The target is the archaeal damage-inducible protein DinB.

Target sequence: MEVEELVFKHLADYHLWAGWKMRELLSGLVSDDFTQEVFGTSPRELVQHIVLALETCFYFIEGEKDKSAFDRVKRLPRQELLKRWEVLDTRLSHAIEEIPQDKIMVKHIKEEPFEIDVVDFFLQYLLHTTHHRGQLAKVLSGLGLEVPSTDYLMFFGEHE

Starting binder sequence: SGNNPNNGEEIDELIDFAKDLYDDIEKYGEKLVKEGNPKYPSDILLLQLLLDVIEDIIEEMEEAGDDATDDEVEEYRQRLEFLLDFFEAFKQ

All structures and effects on binding described here are inferred by computation, not measured.

## Mutant 1: Leu49→Phe and Phe90→His

Together, these replacements in binder helices 2 and 3 are predicted to be helpful. Leu49 rests against target Thr56 and Tyr59, and the larger phenylalanine keeps both while reaching Leu52, Lys67 and Phe70. Binder His90 settles against target His49, which Phe90 only grazes. Better filling of a largely nonpolar surface may explain the gain, although neither replacement is tested alone. Both enter the parent sequence, the best design so far.

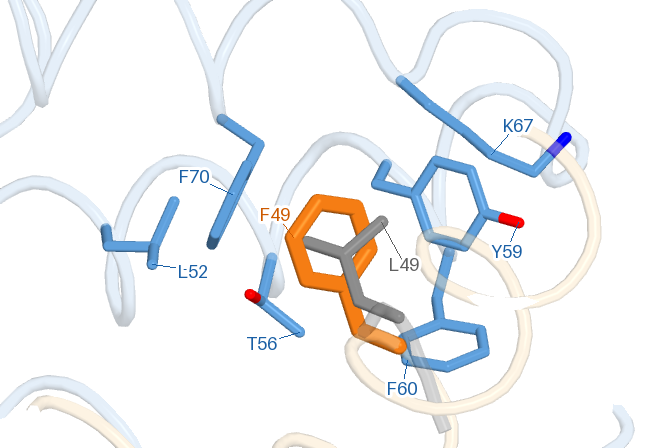
Leu49→Phe, with the old side chain in gray, the new one in orange, and target Leu52, Thr56, Tyr59, Phe60, Lys67 and Phe70 in blue. The close-ups each come from a single predicted structure, whose polar contacts are dashed; some don't hold up in repeat predictions, and the text doesn't count them.

## Mutant 2: Ser42→Val and Ala89→Gln

Computed binding goes up with this pair. In helix 2, Ser42 touches only target Gln124, whereas valine also meets the rings of Tyr125 and His128, which plausibly suit its nonpolar branches. In helix 3, Ala89 has no lasting partner, but the longer glutamine forms a hydrogen bond with target Thr41. Either or both may contribute, and both are carried forward.

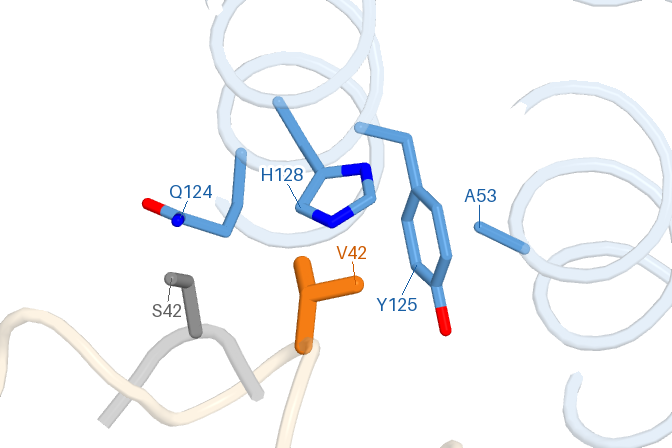
Ser42→Val beside target Ala53, Gln124, Tyr125 and His128.

## Mutant 3: Pro41→Phe

This single replacement in helix 2 is expected to help. Proline hardly reaches target Gln124, while phenylalanine lies against Phe114, Phe121 and Gln124. Burying a ring among aromatic neighbors probably outweighs the accompanying loss of a salt bridge between binder Glu75 and target Arg75. Phe41 joins the parent sequence.

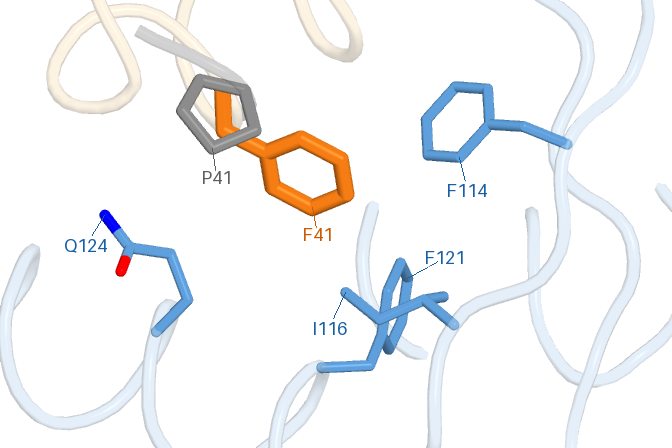
Pro41→Phe with target Phe114, Ile116, Phe121 and Gln124.

## Mutant 4: Leu50→Met

Methionine at this helix 2 position is predicted to be advantageous. Both side chains contact target Phe70. Nearby, binder Phe49 trades target Lys67 for Ala69, and binder Leu45 loses target Tyr125. These shifts do not clearly explain the gain, though the flexible, unbranched methionine may fit the Phe70 ring more comfortably. Met50 is retained.

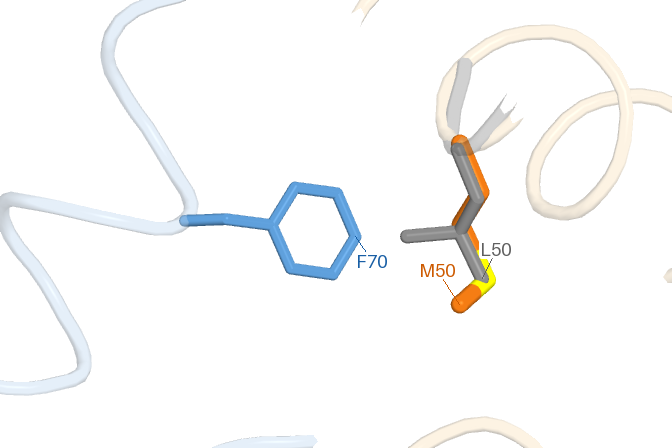
Leu50→Met next to target Phe70.

## Mutant 5: Arg79→Glu

This charge reversal in helix 3 is predicted to be very harmful. Arg79 forms a salt bridge with target Asp71, whereas glutamate loses that partner and only brushes Lys67. Binder Asp52 and Asp56 also shift from target Lys67 toward Lys65. The likely cause is the loss of a complementary charge beside Asp71, perhaps compounded by repulsion. The parent sequence keeps Arg79.

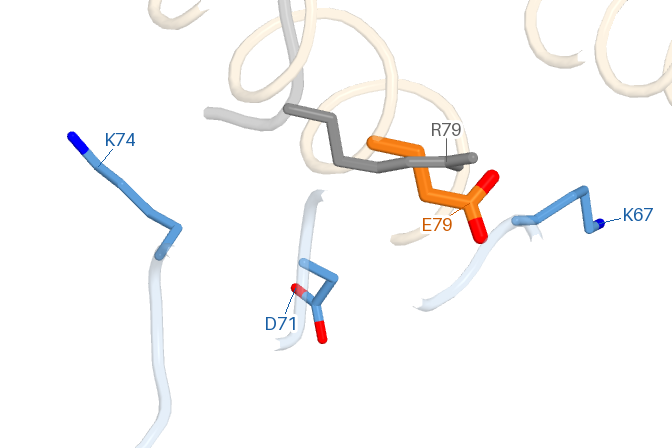
Arg79→Glu with target Lys67, Asp71 and Lys74.

## Mutant 6: Val33→Glu and Ile44→Asn

Computed binding goes down sharply for this mutant. In helix 1, Val33 touches target Glu111; glutamate adds contact with target His108 but brings a like charge close to Glu111. In helix 2, Ile44 leans on that same histidine, which asparagine scarcely reaches. Binder Phe41 also loses target Phe121 and Gln124. Repulsion and lost nonpolar contact are both plausible causes, and neither replacement is kept.

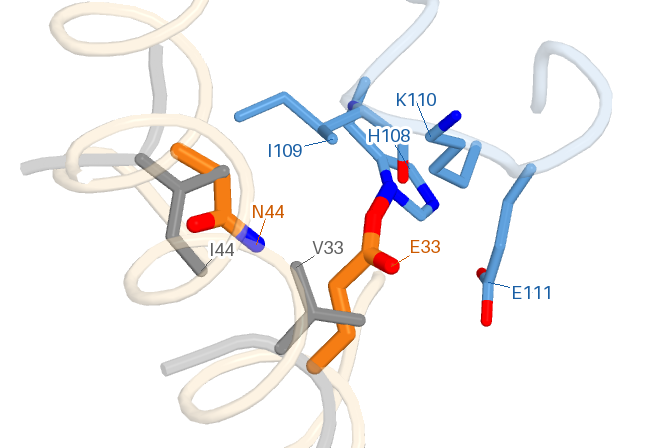
Val33→Glu and Ile44→Asn with target His108, Ile109, Lys110 and Glu111.

## Mutant 7: Asp56→Ala and Asp67→Lys

The pair is predicted to be harmless, with no clear gain. Alanine in helix 2 gives up the salt bridge from Asp56 to target Lys67, suggesting that this pairing matters little. The binder's own residue 67 lies in a loop and has no persistent target contact in either form. The parent sequence is unchanged.

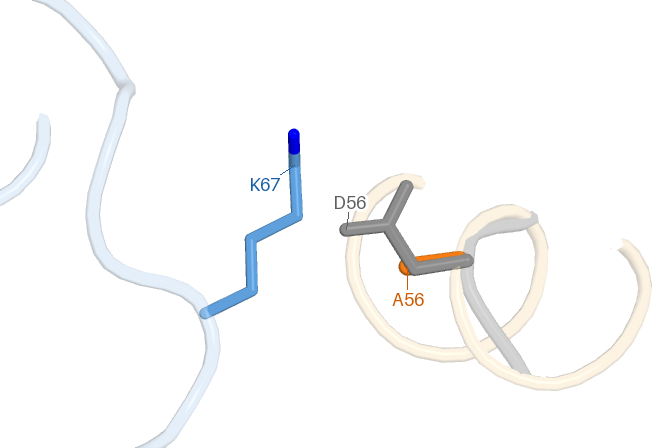
Asp56→Ala beside target Lys67.

## Mutant 8: Ala18→Gly

Computed binding stays about level with this replacement in helix 1. Neither residue engages the target consistently. Glycine tends to destabilize helices, but no such cost is evident in the predicted outcome. Ala18 remains.

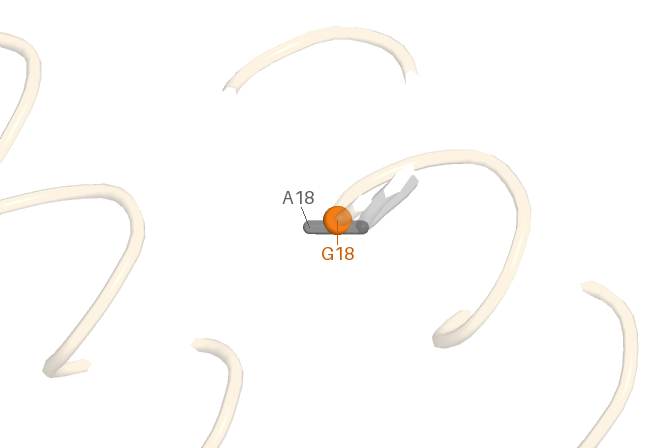
Ala18→Gly, with no target residue near enough to be drawn.

## Mutant 9: Asp52→Gly and Phe82→Leu

These replacements are predicted to be tolerated, without benefit. Glycine in helix 2 removes a hydrogen bond to target Tyr59, but also removes a negative charge near target Glu64. In helix 3, leucine keeps target Lys74 and exchanges Gln48 and Phe70 for Arg75. Other contacts rearrange, including a new hydrogen bond from binder Asp43 to target His128. Losses and gains may cancel, and the pair is not adopted.

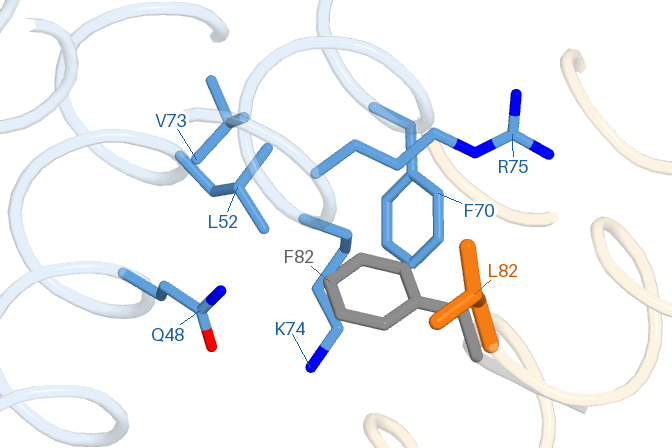
Phe82→Leu with target Gln48, Leu52, Phe70, Val73, Lys74 and Arg75.

## Mutant 10: Glu26→Leu

This helix 1 replacement is expected neither to help nor to hurt. Both side chains lie alongside target Lys110, so the contact appears not to need a negative charge. Binder Gln48 and Leu51 lose touch with target Ile109, and binder Phe41 with target Gln124, at no apparent net cost. Glu26 stays.

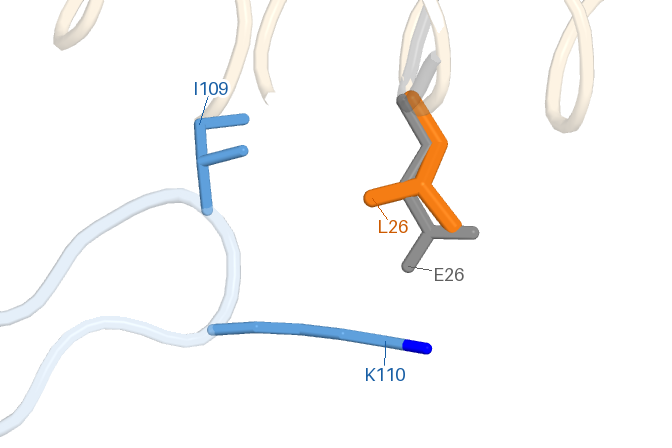
Glu26→Leu near target Ile109 and Lys110.

## Mutant 11: Met50→Tyr

Tyrosine at this position in helix 2 is expected to hurt. It contacts target Leu52 in place of Phe70, while binder Phe82 and Phe86 lose target Gln48 and His49, respectively. The rigid ring may be too bulky for a site where leucine and methionine both sit against Phe70. The parent sequence retains Met50.

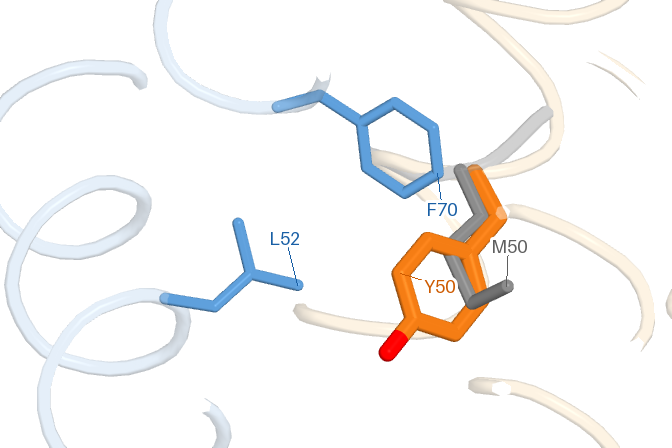
Met50→Tyr with target Leu52 and Phe70.

## Mutant 12: Arg79→Met and Phe82→Met

This double replacement in helix 3 is predicted to be severely damaging. Met79 loses the salt bridge to target Asp71 and finds no stable partner. Met82 keeps target Lys74 but moves from Gln48 and Phe70 to Asp71 and Arg75. Because mutant 9 tolerates the loss of Phe82, the missing arginine is the likelier cause, though this is not isolated here. Both replacements are discarded.

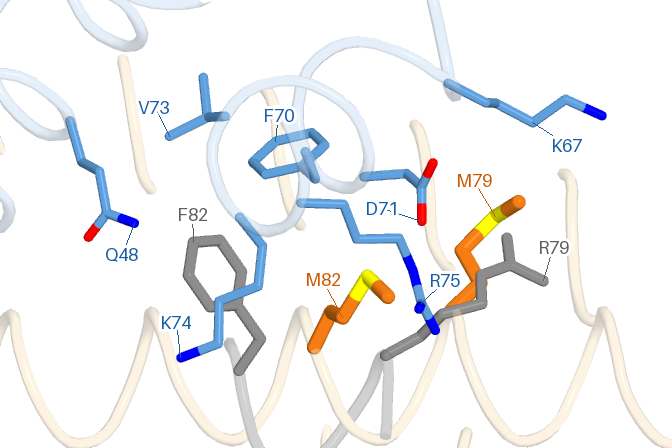
Arg79→Met and Phe82→Met among target residues including Gln48, Phe70, Asp71, Lys74 and Arg75.

## Mutant 13: Met50→Val and Arg79→Tyr

Computed binding goes down steeply with this combination. Valine in helix 2 still touches target Phe70. Tyrosine in helix 3 meets target Phe70 and Asp71 and forms a hydrogen bond to the Lys67 backbone, yet cannot supply a salt bridge. Neutral contacts seem a poor substitute for the charge pair, although the shorter residue 50 may also contribute. Neither replacement is carried forward.

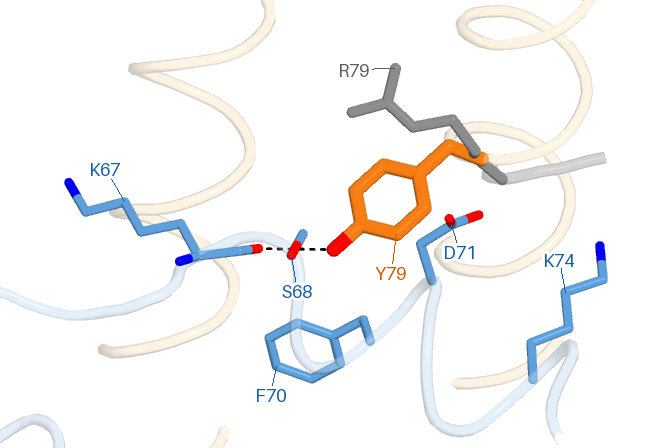
Arg79→Tyr with target Lys67, Ser68, Phe70, Asp71 and Lys74.

## Mutant 14: Glu30→Leu and Gln78→Gly

This mutant is predicted to be roughly neutral. In helix 1, leucine loses the salt bridge to target Lys110 but stays against it and adds Ile109. Binder Glu26 now pairs with that lysine, which may compensate. Residue 78 in helix 3 only skims target Lys74 before and after. The parent sequence stands.

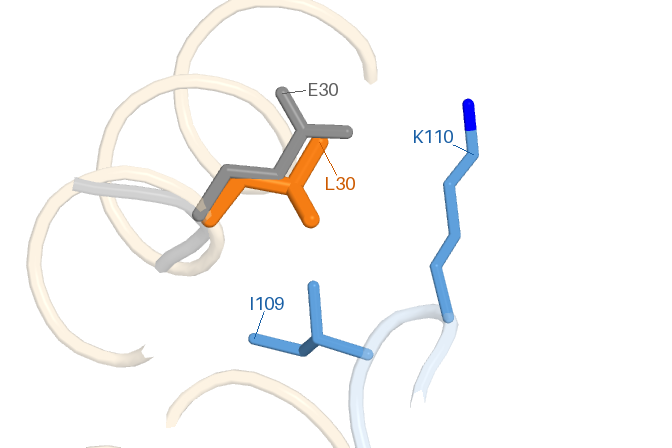
Glu30→Leu beside target Ile109 and Lys110.

## Mutant 15: Arg79→Tyr and Leu83→Phe

These helix 3 replacements are expected to hurt greatly. Phe83 contacts target Phe70 as leucine does, and Tyr79 touches target Lys67 and Asp71 without the salt bridge. Binder Asp52 and Asp56 again drift from target Lys67 toward Lys65. The result fits a need for Arg79, but crowding by Phe83 cannot be excluded. The pair is not kept.

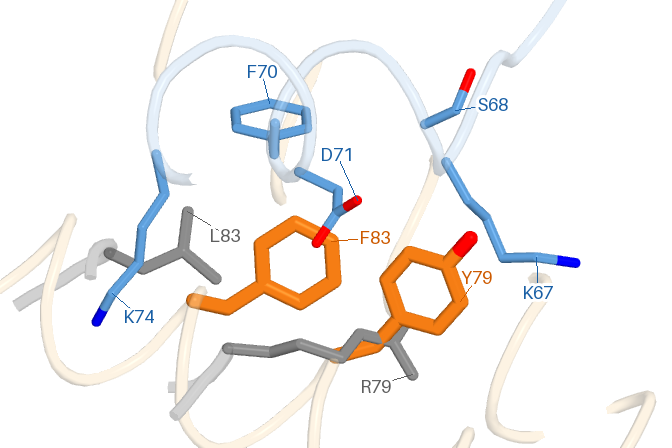
Arg79→Tyr and Leu83→Phe with target Lys67, Ser68, Phe70, Asp71 and Lys74.

## Resulting design and target preferences

The best design is mutant 4, which is predicted to bind far better than the starting sequence. It carries Pro41→Phe, Ser42→Val, Leu49→Phe, Leu50→Met, Ala89→Gln and Phe90→His.

Final binder sequence: SGNNPNNGEEIDELIDFAKDLYDDIEKYGEKLVKEGNPKYFVDILLLQFMLDVIEDIIEEMEEAGDDATDDEVEEYRQRLEFLLDFFEQHKQ

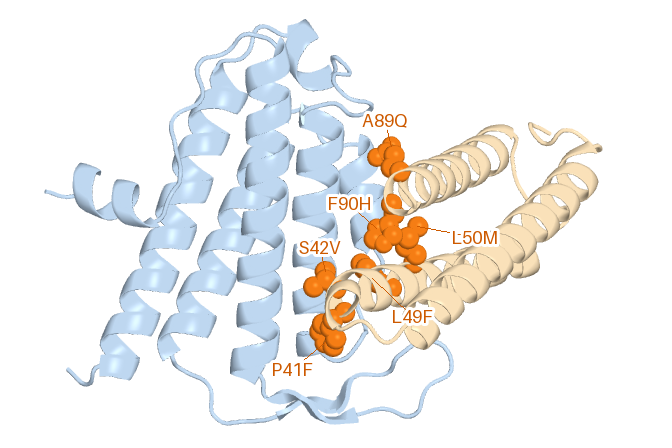
The final complex, with the target in pale blue, the binder in pale orange and side chains that differ from the start as orange spheres.

The predictions favor a well-filled nonpolar face on binder helix 2. This means an aromatic ring at 41 against target Phe114, Ile116 and Phe121, and methionine at 50 against target Phe70. Binder Val42, by target Tyr125 and His128, and binder Phe49, by target Tyr59 and Phe70, are also favored, each as part of a pair. Binder Leu45 adds to this face but is never varied.

On helix 3, the clearest preference is for Arg79 opposite target Asp71, since every mutant lacking it has much poorer computed binding. Binder Phe82, Leu83 and Phe86 gather around target Phe70, and binder Gln89 offers a hydrogen bond, to target Glu45 in the final model.

The binder's acidic residues at 26, 30, 52 and 56 appear replaceable in the mutants examined. The predictions argue against a neutral or acidic residue at 79, tyrosine at 50, and exchanging the nonpolar Val33 and Ile44 together for acidic and polar side chains beside the target loop from His108 to Glu111.